Engineer: The target is the ribonuclease P protein component from the Bacteroidota/Chlorobiota group, possibly just one domain: MNITPITGFGVFRSVLQNGIRTTVGPVGLTVCIAPGPTDSIRIGVGIGKRFARRATARSRMRRLLRESVRMLLPVYEEVLLKIRVDAIVILWKSNLNRAADIRLQDVFPCVKAAFDVSMQRLSRHADPQNV

The starting design is an 81-residue minibinder: SAEEYKELFEELMEDIKEMKKLANEEQKKELEDIAKIVEEVYNEFGDTPEGFEKLRKLREKLLDIFVDIVLEMQEEEEEEQ

Predicted starting complex, target first:
Amino acid sequence: MNITPITGFGVFRSVLQNGIRTTVGPVGLTVCIAPGPTDSIRIGVGIGKRFARRATARSRMRRLLRESVRMLLPVYEEVLLKIRVDAIVILWKSNLNRAADIRLQDVFPCVKAAFDVSMQRLSRHADPQNV
Amino acid sequence: SAEEYKELFEELMEDIKEMKKLANEEQKKELEDIAKIVEEVYNEFGDTPEGFEKLRKLREKLLDIFVDIVLEMQEEEEEEQ
Repeated sequence: MNITPITGFGVFRSVLQNGIRTTVGPVGLTVCIAPGPTDSIRIGVGIGKRFARRATARSRMRRLLRESVRMLLPVYEEVLLKIRVDAIVILWKSNLNRAADIRLQDVFPCVKAAFDVSMQRLSRHADPQNV
Repeated sequence: SAEEYKELFEELMEDIKEMKKLANEEQKKELEDIAKIVEEVYNEFGDTPEGFEKLRKLREKLLDIFVDIVLEMQEEEEEEQ
């Protein structure tokens, strides 16, 4: 499975407008499904200025989000391929009161929870025989 | 290459143009400021490693603004329910 970053406005916007959104706690997870088999997935992450005023805090948060996704993708690889997920955008939607203190252990469980809910939801629709 | 550098520049300028259609006034001013810097870097540095690095950093700034625009649109949709 090839993983590439989303770096442009058009793709980022298309995923957020057309994808299937799941919000769990501070994590908004949006997933797009390809019309046919795919061996690659595009990943975008973000946090708004209203949640982290300083650019360094937003950059740190984006790094933690990317690391969380990198750790989770192997866990969900079979499901992602079966469903044909070709893009994921992850937005952090909660204030960072102590941005310098936030760590991977604070972020990863939230991202994992959103992945669990999203993948369970999508698996039911993609394979009705498993209902 | 000069072609890759031109493509990166054109993509950034097109992205800014499209984002301005969705942006509020504060965001539009921010985007206009970035557009000026993108043009300055493109014209002054060319397809050098430094030129590419500067344009890529400007892309990161655009993505920050874009996330705010999207989140504001999502909140407006939720409030209209």

What is the site like?

Analyst: The target offers a hydrophobic surface, including Phe9, Phe12, Leu16 and Leu91, bordered by basic residues such as Arg13, Arg21, Lys49, Arg50, Arg58 and Arg62. The binder lays its third helix across this surface, while its first helix meets target Phe9. Every structure and binding change here is computed by a model, not measured.

Engineer: Each round edits the incumbent, the best design so far. What does V70T do?

Analyst: Binder Val70, in the third helix, rests against target Leu16. Predicted binding is essentially unchanged. Threonine keeps that contact, probably because it shares valine's branched shape. The starting design stays.

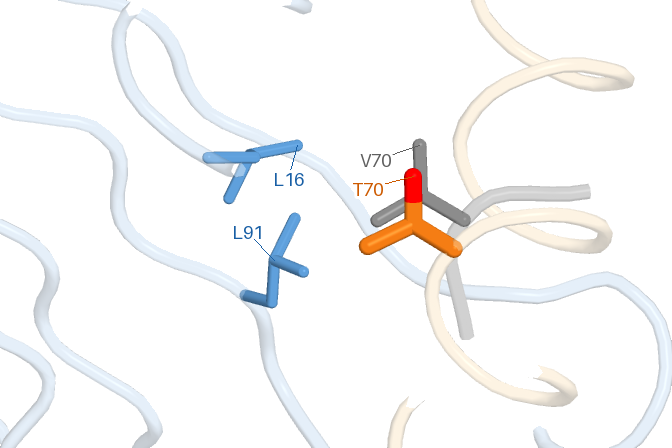
V70T near target Leu16 and Leu91, with the old side chain gray, the new one orange and target residues blue. Dashes in these pictures mark polar contacts in a single prediction; a bond that most other predictions lack is treated as absent in the text.

Engineer: And L22V, in the first helix?

Analyst: Leu22 leans on target Phe9. The edit is predicted to be neutral and is not kept. Valine only grazes the ring, so this contact seems to contribute little.

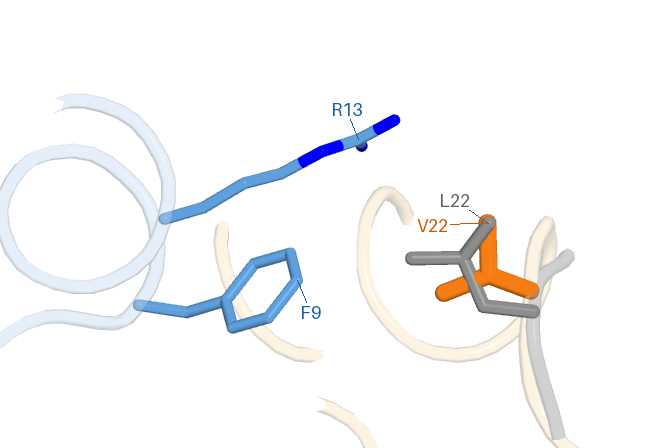
L22V beside target Phe9 and Arg13.

Engineer: What about D68E?

Analyst: Binder Asp68 lies against target Gly48 and Lys49, hydrogen-bonding to the Lys49 backbone. Predicted affinity is about the same, so Asp68 stays. Glutamate keeps the hydrogen bond and forms a salt bridge with target Arg50, but the snug loop contacts go, as does binder Leu71's contact with target Leu91. Gains and losses may cancel.

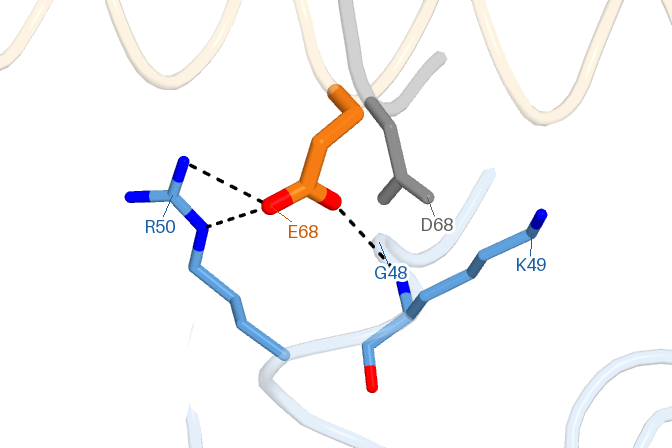
D68E with target Gly48, Lys49 and Arg50.

Engineer: How do M19F and D64I fare together?

Analyst: Met19 touches target Phe9, and Asp64 forms salt bridges with target Arg58 and Arg62. The pair is strongly disfavored by the calculation, which finds no reliable bound arrangement. Isoleucine cannot pair with the arginines, and phenylalanine might crowd Phe9, but either edit could be responsible.

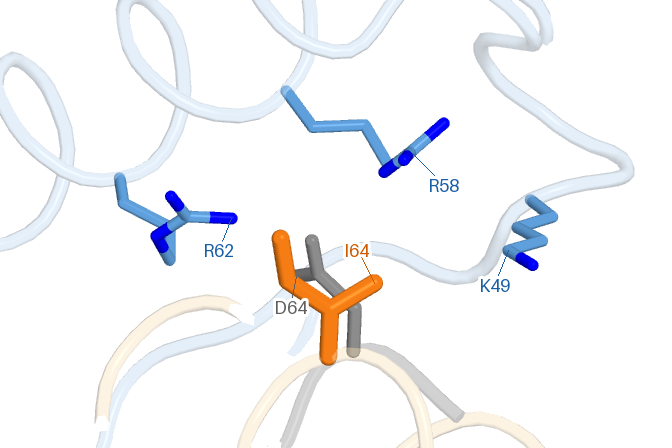
D64I near target Lys49, Arg58 and Arg62.

Engineer: What of E75S with E78D, near the binder's C-terminus?

Analyst: Glu75 pairs with target Arg50, while Glu78 just brushes target Lys93. Predicted binding is much the same, and neither is adopted. Ser75 has no lasting contact, Asp78 skims target Arg21, and binder Gln74 gains a hydrogen bond to that arginine. The Arg50 salt bridge looks dispensable here, perhaps because it sits at the rim.

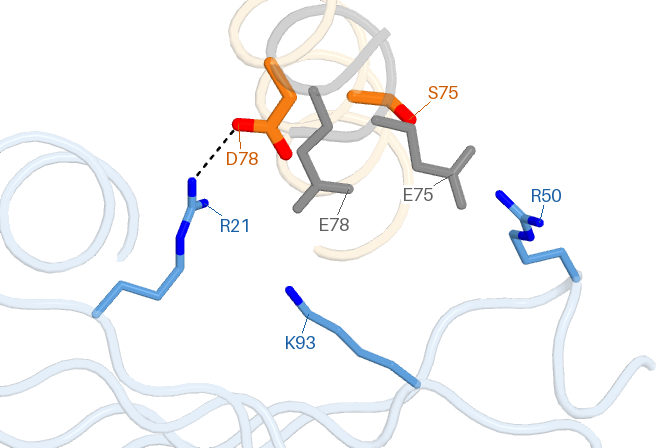
E75S and E78D with target Arg21, Arg50 and Lys93.

Engineer: And D64N with V67A?

Analyst: Asp64 holds target Arg58 and Arg62, and Val67 nestles among target Phe12, Gly46, Ile47 and Leu91. Together the edits are predicted to diminish binding. Asn64 offers only a hydrogen bond to Arg62, and Ala67 scarcely reaches Ile47 and Leu91. Lost charge pairing and an underfilled hydrophobic space are both plausible causes.

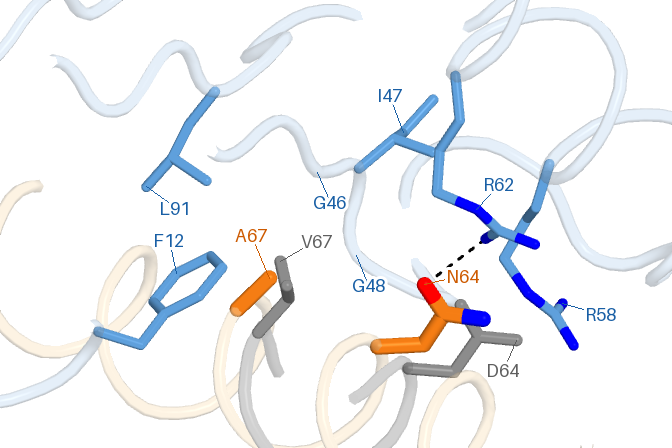
V67A and D64N with target Phe12, Ile47, Arg58, Arg62 and Leu91.

Engineer: What happens with V67K alone?

Analyst: It replaces that same valine beside target Phe12 and Ile47. Predicted affinity is far lower, and the model cannot place the binder with confidence. A long, positive side chain likely suits neither the hydrophobic space nor nearby target Arg62. The starting design remains the incumbent.

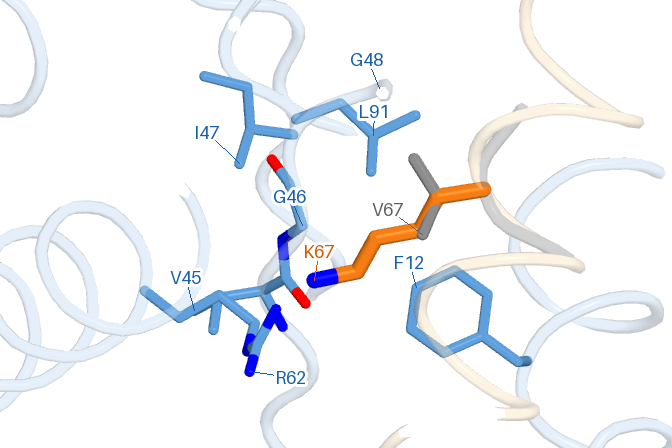
V67K laid onto the incumbent's pose, near target Phe12, Gly46, Ile47 and Arg62.

Engineer: How about L63W with M73E?

Analyst: Leu63 touches target Thr7, and Met73 has no steady partner. Predicted binding is improved, making this the incumbent. Trp63 spreads over target Ile6, Thr7 and Phe12 and hydrogen-bonds to the Val45 backbone. Glu73 forms a salt bridge with target Arg13 and a hydrogen bond with Gln17. The indole supplies both a broad surface and a donor, and the acid complements a basic edge, so either or both may help.

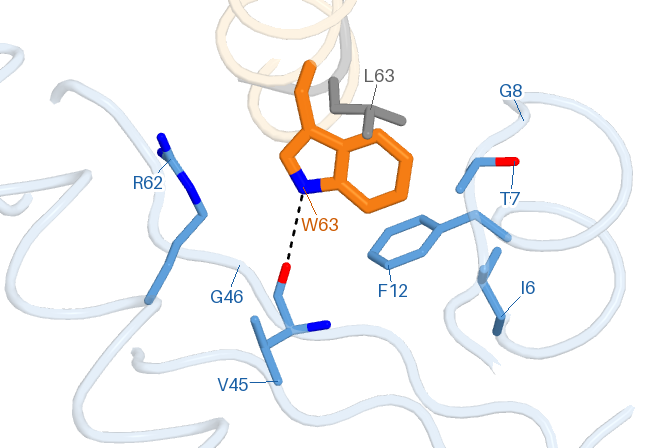
L63W with target Ile6, Thr7, Phe12 and Val45.

Engineer: What does Q74W do on that background?

Analyst: Gln74 lies along target Arg21 and hydrogen-bonds to Lys93. The edit is predicted to be strongly deleterious. Tryptophan touches target Leu16, Arg21 and Leu91 but gives up the hydrogen bond. Its added contacts apparently cannot make up for placing a bulky ring where a slender polar group fits.

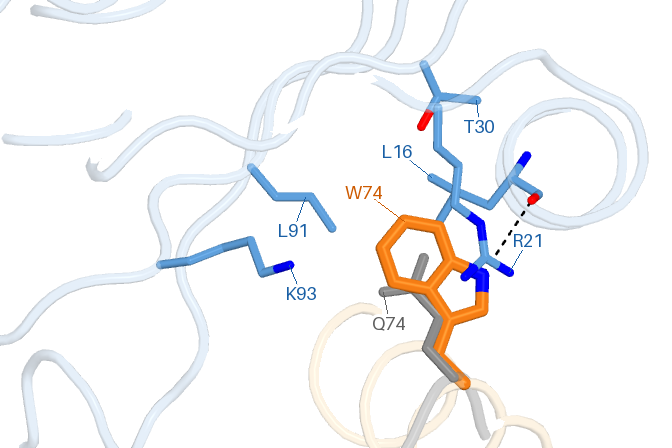
Q74W among target Leu16, Arg21, Leu91 and Lys93.

Engineer: And W63Q, V67K and E73T together?

Analyst: Trp63 covers target Ile6, Thr7 and Phe12, Val67 meets Gly46 and Ile47, and Glu73 engages Arg13 and Gln17. Predicted binding is reduced. The binder shifts, Gln63 retains only Thr7, and Thr73 loses its partners. Lys67 reaches Phe12 and the Val45 backbone but brings its charge close to target Arg62 and Arg66. Repulsion and lost contacts could both contribute.

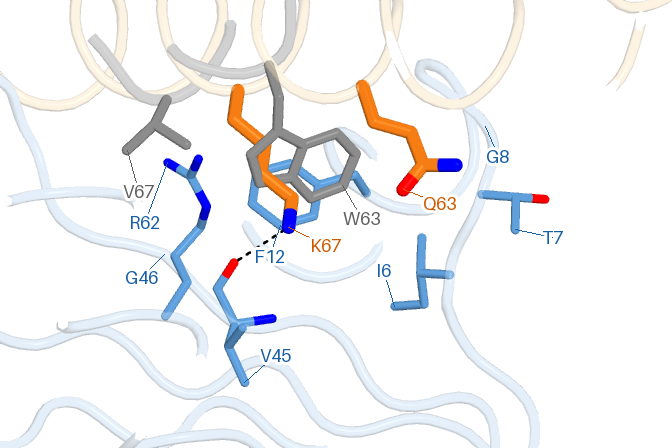
W63Q and V67K with target Thr7, Phe12, Val45 and Arg62.

Engineer: What about E73Y by itself?

Analyst: Again, Glu73 starts out paired with target Arg13 and Gln17. The calculation disfavors the edit. Tyrosine finds no stable contact, and binder Val70 loses touch with Arg13. With only one edit involved, this suggests that the acid at position 73 is useful in its own right.

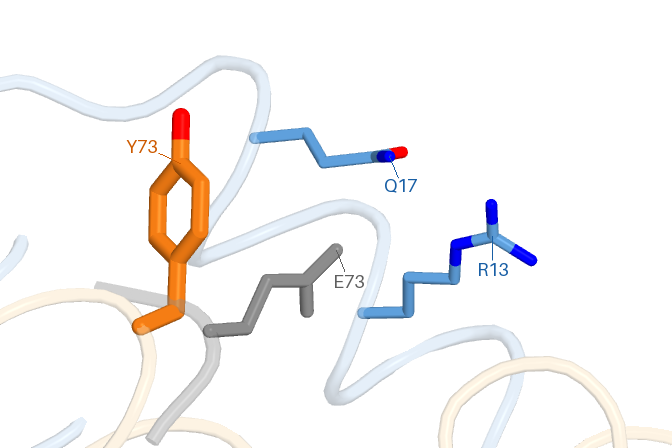
E73Y near target Arg13 and Gln17.

Engineer: And F66G?

Analyst: Binder Phe66, in the third helix, sits against target Gly8, Phe9 and Phe12. The edit is predicted to boost binding greatly, and it enters the incumbent. Glycine hardly touches Phe9, while binder Asp15 gains contact with Gly8 and a hydrogen bond to the Phe9 backbone. That bond also appears in disfavored variants, so the contacts do not fully explain the gain. Glycine usually destabilizes helices, but removing the ring may relieve crowding around Phe9.

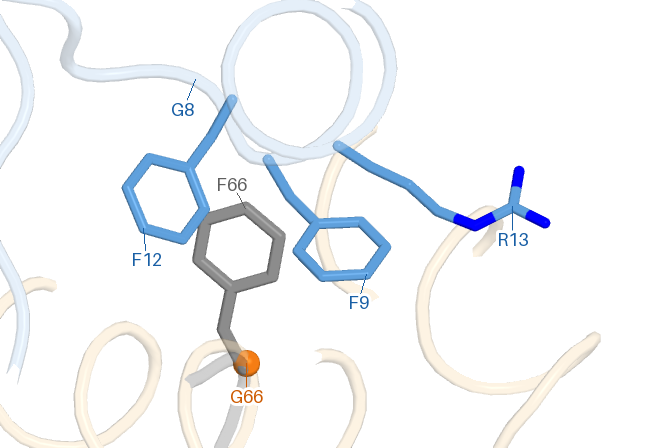
F66G with target Gly8, Phe9, Phe12 and Arg13.

Engineer: What does I69V do?

Analyst: Ile69 makes only glancing contact with target Phe9. Predicted affinity is lower, so isoleucine stays. Valine grazes Phe9 too, but binder Gln74 loses its contacts with target Arg21 and Lys93. The helix may sit a little differently, though nothing local explains why.

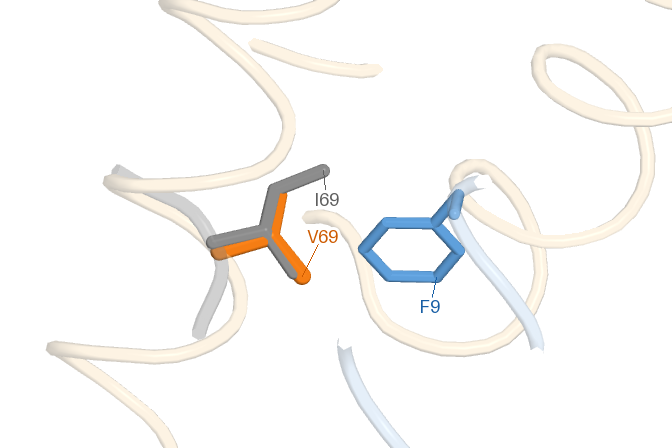
I69V beside target Phe9.

Engineer: How do D15N, L22V and E78A fare?

Analyst: Asp15 touches target Gly8 and Phe9 and hydrogen-bonds to the Phe9 backbone. Leu22 meets Phe9 and Arg13, and Glu78 skims Arg21. The set is favored by the calculation and becomes the incumbent. Asn15 adds a hydrogen bond to the target's Thr7 backbone, Val22 keeps leucine's partners, and Ala78 has none. Elsewhere, binder Glu60 gains a hydrogen bond to target Ser59, and Ile69 settles against Phe9. An amide can both donate and accept hydrogen bonds, which makes Asn15 a plausible contributor, but no round isolates it.

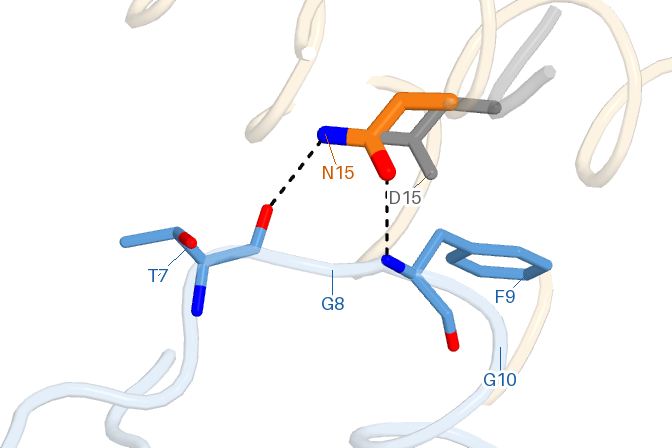
D15N with target Thr7, Gly8, Phe9 and Gly10.

Engineer: And N15T with E60M?

Analyst: Asn15 holds the target backbone at Thr7 and Phe9, while Glu60 hydrogen-bonds to Ser59 and pairs with Arg62. Predicted binding is sharply reduced. Thr15 is left with faint contact to Phe9, and Met60 with faint contact to Arg62. Threonine is probably too short to bridge the loop and methionine lacks the charge, but their effects cannot be separated.

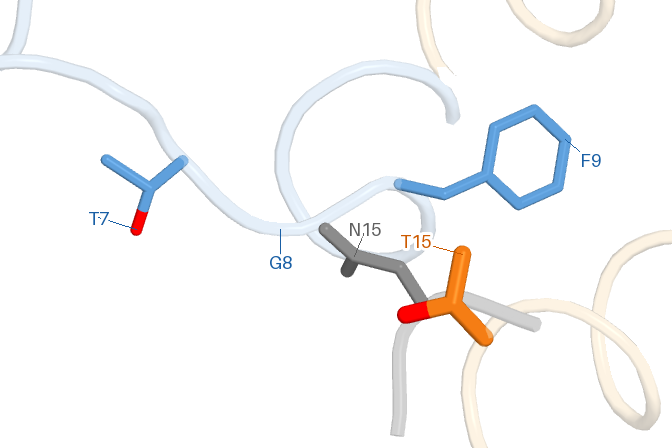
N15T near target Thr7, Gly8 and Phe9.

Engineer: What about E60R, D64H and E75A?

Analyst: These binder acids all form salt bridges with the target: Glu60 with Arg62, Asp64 with Arg58 and Arg62, and Glu75 with Arg50. The combination is predicted to be highly deleterious. Arg60 and Ala75 have no steady partners, and His64 touches Arg58 and Arg62 and hydrogen-bonds to Ser59 without pairing charges. Since losing Glu75 is tolerated in an earlier round, the likelier cause is the lost negative charge at 60 and 64, with a positive one added.

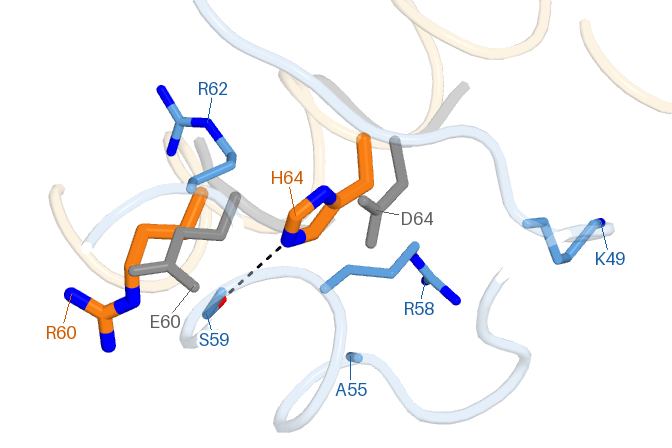
D64H and E60R with target Arg58, Ser59 and Arg62.

Engineer: And W63L, L71V and Q74M?

Analyst: Trp63 spans target Ile6, Thr7, Gly8 and Phe12 and bonds to the Val45 backbone. Leu71 lightly touches the region around Phe51 and Leu91, and Gln74 engages Arg21 and Lys93. The edits are predicted to diminish binding and are dropped. Leu63 contacts only target Arg62, Val71 grazes Leu91, and Met74 brushes Leu16 and Arg21. Losing the indole's coverage and the hydrogen bonds from 63 and 74 probably matters, though the shares are unknown.

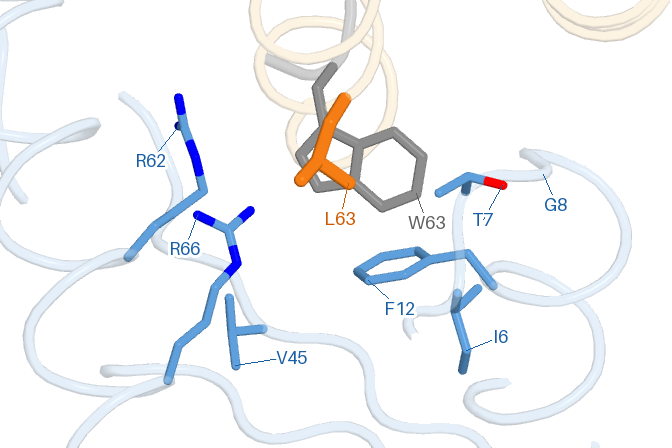
W63L with target Ile6, Thr7, Phe12, Val45 and Arg62.

Engineer: Which design comes out best overall?

Analyst: The one carrying D15N, L22V, L63W, F66G, M73E and E78A. Its predicted affinity is far higher than the starting design's, and its interface is modelled with confidence: SAEEYKELFEELMENIKEMKKVANEEQKKELEDIAKIVEEVYNEFGDTPEGFEKLRKLREKLWDIGVDIVLEEQEEEAEEQ

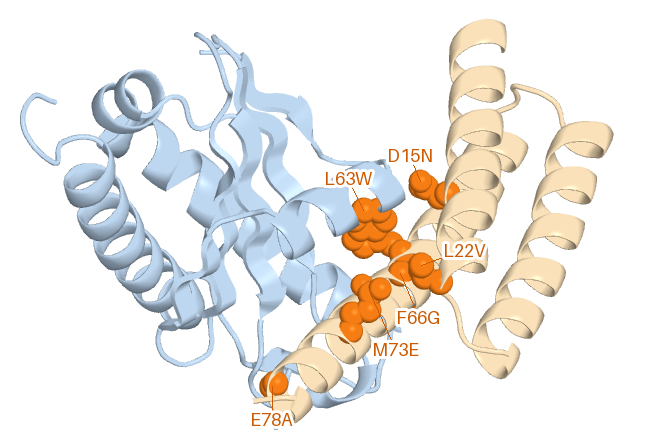
The final complex, with the target pale blue, the binder pale orange and side chains that differ from the start as orange spheres.

Engineer: So what does this target want from a binder?

Analyst: The predictions favor a fitted hydrophobic center with polar support. On the binder, that means tryptophan at 63 to cover the target's Ile6 to Gly8 loop and Phe12, compact valine at 67, isoleucine at 69, and glycine rather than phenylalanine at 66, beside target Phe9.

Around that center they favor acids at 60 and 64 facing target Arg58 and Arg62, glutamate at 73 facing Arg13, glutamine at 74 near Arg21 and Lys93, and asparagine at 15 to bond with the loop backbone. The evidence for 15, 60, 63 and 64 comes only from combined edits. Positions 22, 68, 70, 75 and 78 appear to tolerate modest changes.

The predictions argue against lysine at 67, tyrosine at 73, tryptophan at 74, and stripping the acids that face the Arg58 and Arg62 patch.